Designing a minibinder against a Parcubacteria bacteriocin-protection protein

The target is a bacteriocin-protection protein from the Parcubacteria group, or possibly one domain of it.

Target sequence: MQVGTIRYFKNSQLFRKWLAKNHAKKDSVWLLFYKKHAGKPTMTYQDALDEALCYGWIDGILKSLGREKYIIRFTPRRPNGIWSKHNLGHVRRLLRQRKMRAAGKAVLPKPLLRKLMSDAEIKTSKWRILTKQYGVRMY

The starting binder, 86 residues long: MAMIAIAEYEPESDTAYIVVEQPETVFTRRVNKEEGLKVLARAIERSRRRYEENPTRLNRLIYNAFKLAYEILKSGKSVEIGVPPQ

In silico complex, binder last:
Amino acid sequence: MQVGTIRYFKNSQLFRKWLAKNHAKKDSVWLLFYKKHAGKPTMTYQDALDEALCYGWIDGILKSLGREKYIIRFTPRRPNGIWSKHNLGHVRRLLRQRKMRAAGKAVLPKPLLRKLMSDAEIKTSKWRILTKQYGVRMY
Amino acid sequence: MAMIAIAEYEPESDTAYIVVEQPETVFTRRVNKEEGLKVLARAIERSRRRYEENPTRLNRLIYNAFKLAYEILKSGKSVEIGVPPQ
């Protein structure tokens, strides 16, 4: 994979401003991170991921650029795919904090979005009724 | 999250939403009905093999959830399928 545009943001607010302008226009960005011992201002990986999730973006490939820095590719998330439970936990928190933007909500299937915003549980009796109603053989 | 599967269909836009919780991940699809049925058929076969190779309660529930999601989508209705409480 070829490395595209690399950007350095000293804090997550600057990355958020970039996302606000570019999340619908760009198809990727490589974020530059400095390791702690390098002594340079940098946003944490988690802060960057939080901002990305708010705008419907996700992290991908990490590449080392030596001992002091590395880059991580961020791209728009597609509606179809697999979510890690870890990232869905962050999305749930961001939804409750009212930090998620319309673009971030739009990449979630509607029933998943509703479930993440709710604590409602399905009842056991409904499960048994549905399996009988639809003729599903239980193994 | 206390969810194994949701199948939901919006007939006006021909949009099917499939969401299935797995041990480490959540499988998601937003597709039309025809593609949704194909996705679910493949998921049924994969989850059947996983259950036969490792017959845990969770693997059985996942297999049954995909089968139920398929029949619900085929019928054109919407249903949320959760993990039964202990």

The site includes a target strand running from G81 to S84, a neighboring patch formed by P109, K110, P111 and R114, and a C-terminal stretch ending at Y139. In the starting model, the binder's third strand pairs with that target strand, its first two strands cover the patch, and its second helix meets the C-terminal stretch. The structures and binding effects described here are plausible, but they are computed predictions, not measurements. Each mutant carries one replacement in the binder and is compared with the parent, the best design up to that point.

The first mutant, I6N, is a much poorer predicted binder. In the parent, I6 on the first strand rests against target P111, while with asparagine the complex cannot be modelled reliably. A proline ring is largely nonpolar, so a polar amide is probably a poor partner for it.

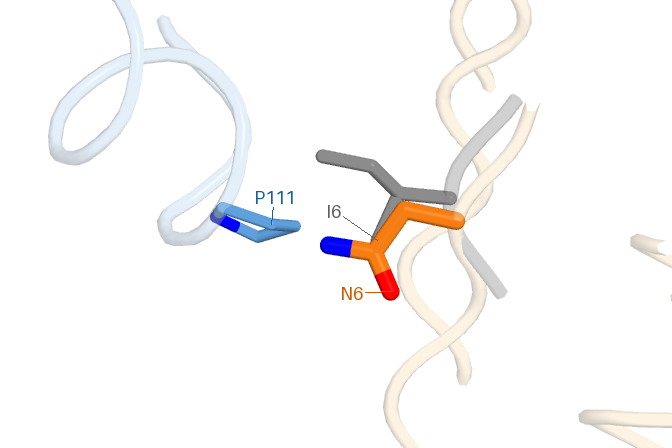
I6N beside target P111, overlaid on the parent's pose, with the old side chain gray, the new one orange and target residues blue. Each close-up shows one of several predicted models, with close polar atoms joined by dashes; some don't hold up in repeat predictions, and the text doesn't count them.

With P85S, predicted affinity is essentially unchanged. Neither residue at this position in the binder's tail holds a steady contact with the target. Elsewhere, binder T28 loses its contact with target W83, at no apparent cost.

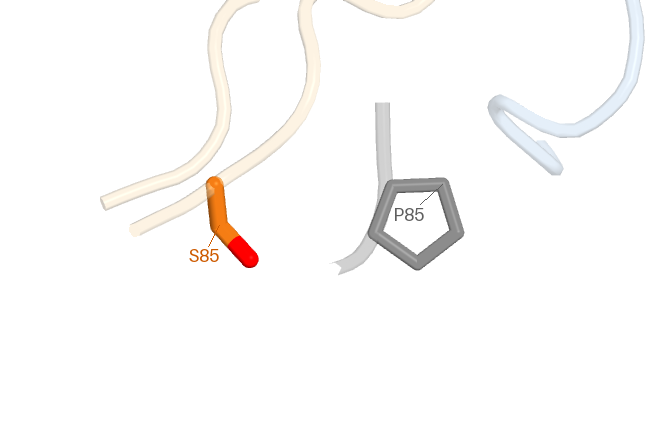
P85S, with the parent overlaid on the mutant's pose and no target residue near enough to draw.

R30Y is expected to hurt badly. On the third strand, R30 hydrogen-bonds to target N80 through its main chain and to the backbone of target A106 through its side chain. The mutant has no dependable binding mode. Arginine is long, flexible and good at donating hydrogen bonds to backbone carbonyls, and a stiff tyrosine ring probably cannot substitute.

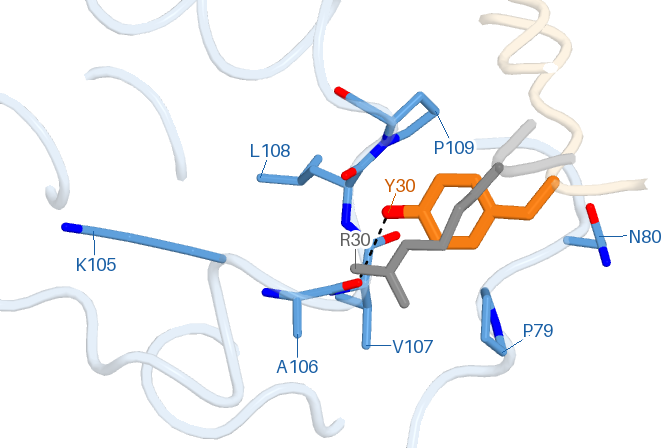
R30Y among target P79, N80 and K105 through P109.

Predicted affinity is lower for E21D. On the second strand, E21 both lies along target K85 and forms a salt bridge with it. Aspartate, one carbon shorter, keeps only the salt bridge. Binder V26 picks up contact with that lysine, but binder E71 and I72 lose target Y134. The side chain's length seems to matter as well as its charge.

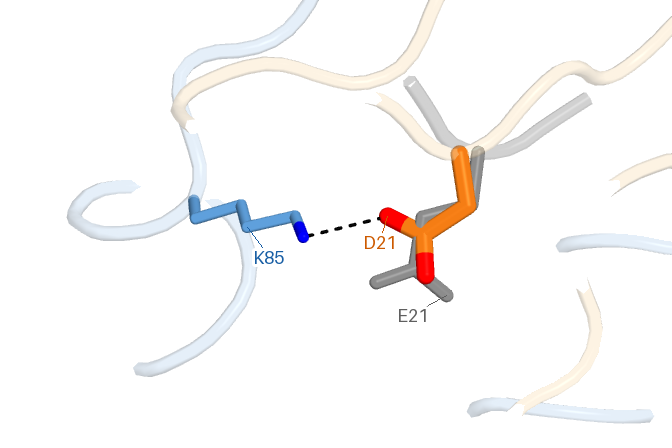
E21D next to target K85.

I72V gives a much better predicted binder. I72, in the second helix, touches target Y134, whereas the smaller valine has no steady partner in this model. The binder repositions: its V26 gains contact with target K85, and its T28 gains a hydrogen bond to the backbone of target P79. Contacts from binder T28 to target W83 and from binder V79 to target L130 disappear. Trimming one carbon may let the third strand seat more favorably. This mutant becomes the parent.

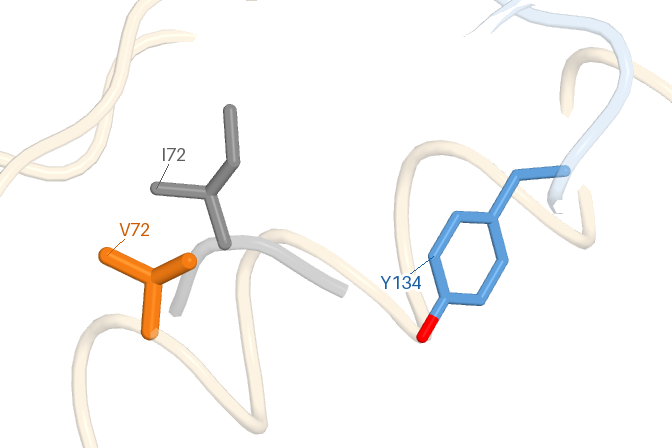
I72V near target Y134.

P85S, now made alongside I72V, is expected to hurt. The position still has no steady target contact, but the binder moves, bringing its P84 against target T124 and breaking the bond from its R30 to target A106. Proline may help by stiffening the tail, though the earlier neutral result shows that any such benefit depends on the background.

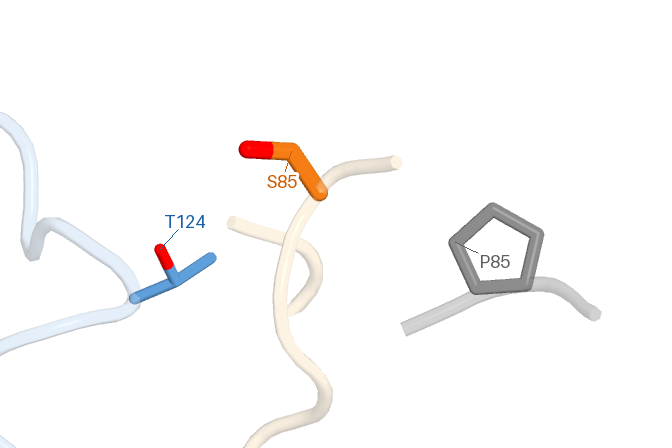
P85S near target T124, with the parent overlaid on the mutant's pose.

F27E makes predicted affinity far lower. Both side chains at this third-strand position only graze target G81 and I82, so direct contacts explain little. The binder again moves and loses the bond from its R30 to target A106. Phenylalanine may support the binder's own fold in a way that a charged residue cannot.

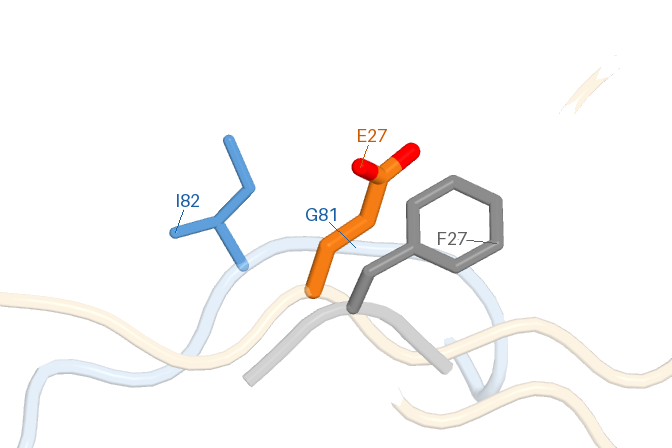
F27E beside target G81 and I82.

Y17R yields a far poorer predicted binder. From the second strand, Y17 lies across target P109, K110 and P111, but with arginine no trustworthy complex emerges. The broad ring probably suits the two prolines, while arginine would also bring a positive charge close to the target's lysine.

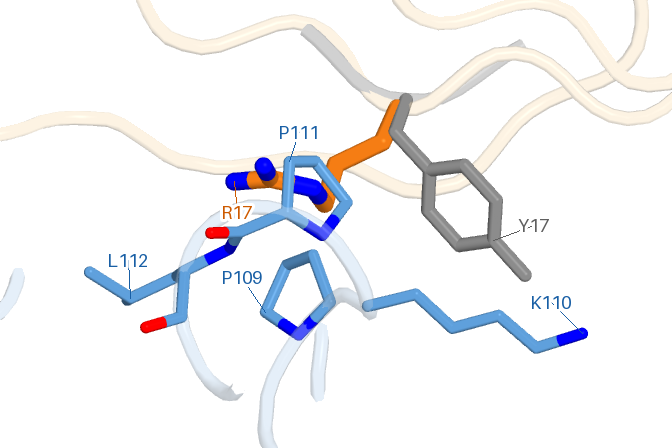
Y17R, overlaid on the parent's pose, with target P109, K110, P111 and L112.

Y17D is also expected to hurt severely. Aspartate still touches both target prolines and trades tyrosine's packing against target K110 for a hydrogen bond to that residue's backbone. The binder shifts, and its R30 gains a bond to the backbone of target L108. Since both charges fare badly here, the likely common cause is loss of the aromatic surface, which the new hydrogen bonds do not make up for.

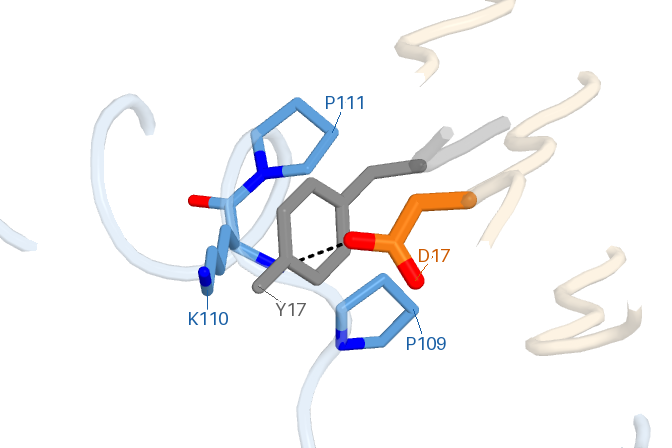
Y17D against target P109, K110 and P111.

For A5V, predicted affinity is higher. Neither alanine nor valine at this first-strand position has a steady target contact, yet the modelled arrangement changes. Binder E8 now lies against target Y139 and hydrogen-bonds to it, and binder L61 reaches target Q133. Valine favors strand structure and may firm up the sheet, so the benefit is probably indirect. A5V joins I72V in the parent.

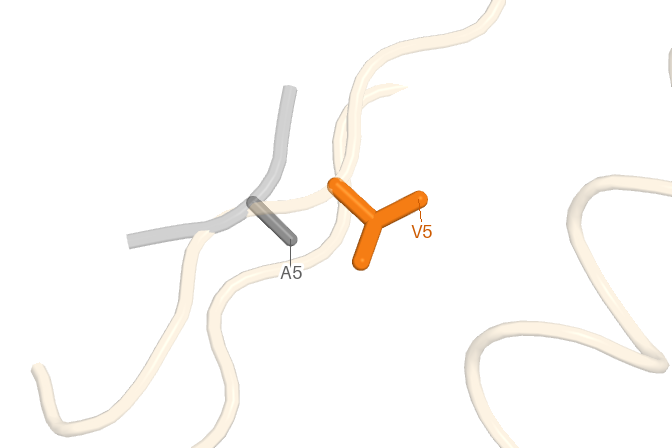
A5V, with no target residue near enough to draw.

M1V is expected to make little difference. The binder's N-terminal methionine just brushes target T124, and valine gives up that marginal contact, which seems to contribute little.

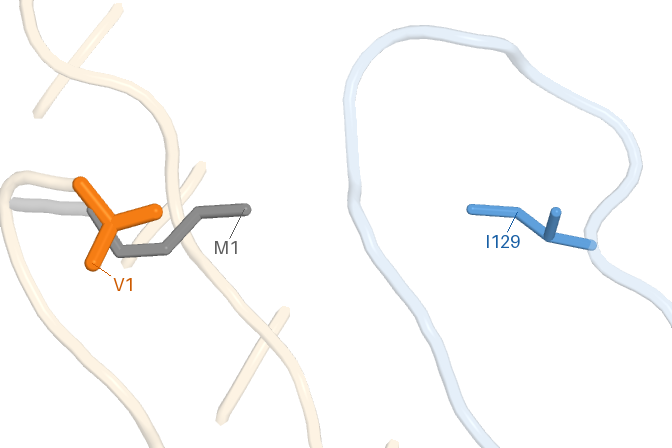
M1V near target I129.

E8G is a far poorer predicted binder than its parent. On the first strand, E8 forms a salt bridge with target R114, hydrogen-bonds to target Y139, and lies against both that tyrosine and target P111. Glycine keeps none of this and may also loosen the strand. The glutamate appears valuable for tying two parts of the site together.

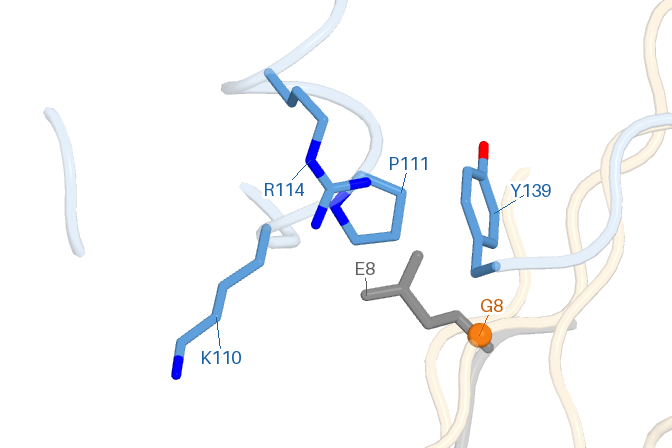
E8G with target K110, P111, R114 and Y139.

V19Y leaves predicted affinity about where it was. This second-strand valine touches target P109, while the larger tyrosine reaches target P111, L112 and K115 instead. Binder P23 gains a main-chain bond to target K85, and binder T28 trades a bond to the backbone of target G81 for packing and a hydrogen bond with target W83. The gains and losses may cancel, so a broader footprint brings no predicted advantage. The parent keeps its valine.

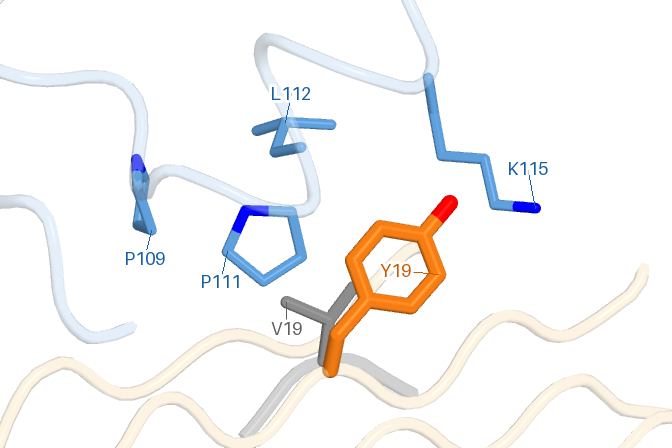
V19Y with target P109, P111, L112 and K115.

R29F is expected to hurt. Either side chain at this third-strand position rests against target N80, but with phenylalanine the binder settles differently. Its M1, P23 and F27 gain contacts with target W127, K85 and I82, respectively. Meanwhile its E8 lets go of target Y139 and its L61 of target Q133. Those are the contacts that arrived with A5V, and their loss may explain the decline.

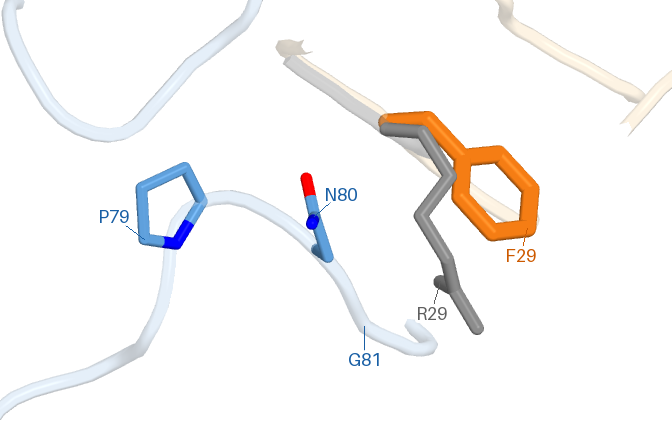
R29F beside target P79, N80 and G81.

Predicted affinity is much lower with V26K. In the third strand, V26 pairs main chain to main chain with target W83, while its side chain nestles against target K85 and L88. The lysine mutant cannot be placed on the target with any certainty. A long, positive side chain is probably ill suited to a spot bordered by a leucine and another lysine.

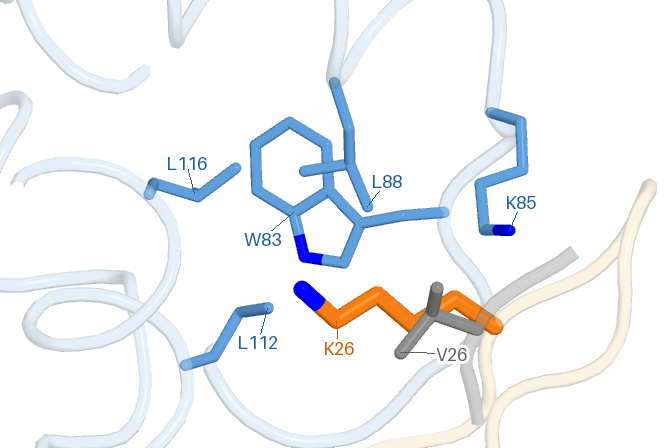
V26K, overlaid on the parent's pose, with target W83, K85, L88, L112 and L116.

T25I is neither a better nor a poorer predicted binder. Threonine and isoleucine both branch close to the backbone, and both touch target I82 from the third strand. The hydroxyl seems dispensable, and the extra nonpolar surface offers no clear gain, so threonine stays.

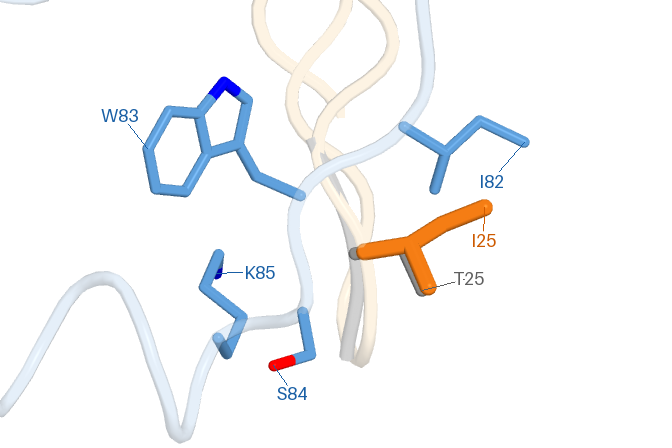
T25I alongside target I82, W83, S84 and K85.

Q22K has no appreciable effect on predicted affinity. This binder loop residue hydrogen-bonds to target K85 through its main chain, which lysine does just as glutamine does. That probably explains why even an added positive charge is tolerated. The replacement is not kept.

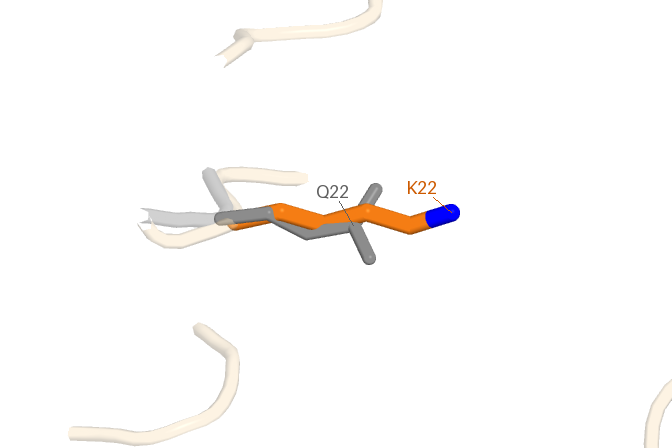
Q22K, with no target residue near enough to draw.

The best design overall carries A5V and I72V and is a much better predicted binder than the starting design.

Its sequence: MAMIVIAEYEPESDTAYIVVEQPETVFTRRVNKEEGLKVLARAIERSRRRYEENPTRLNRLIYNAFKLAYEVLKSGKSVEIGVPPQ

In its model, the target's C-terminal stretch is held differently than at the start. The binder's fourth strand pairs with it, through main-chain bonds from binder S78, E80 and G82 to target Y139, R137 and G135, respectively. Binder E80 also forms salt bridges with target K115 and R137, and binder V72 now touches target M138. The fourth strand was not varied, so its side-chain preferences remain unknown.

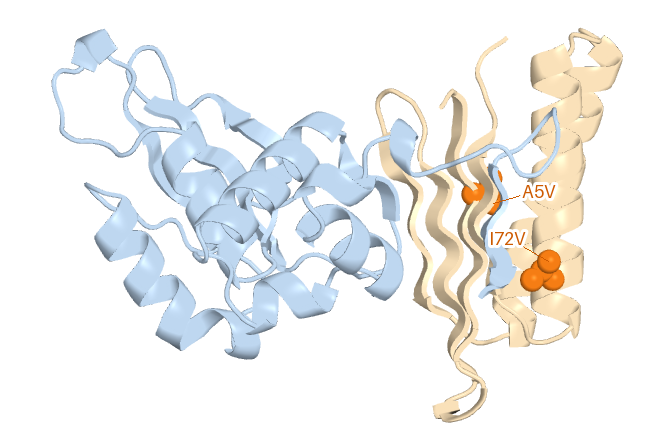
The final complex, with the target pale blue, the binder pale orange and the side chains that differ from the start as orange spheres.

For this target, the predictions favor a binder that pairs with the G81 to S84 strand while covering the proline patch. On the binder, that means a compact nonpolar residue at 26 against target L88, a nonpolar residue at 6 against target P111, and an aromatic ring at 17 across target P109 to P111. Glutamates at 8 and 21 suit target R114 and K85, and arginine at 30 reaches the backbone of target A106. The predictions also favor keeping binder F27, R29 and P85, and using valine at 5 and 72, all probably for indirect reasons. Binder positions 1, 19, 22 and 25 tolerate the replacements tried. The changes to avoid are charge at 17, 26 or 27, a polar amide at 6, shortening either glutamate, and an aromatic ring in place of either arginine.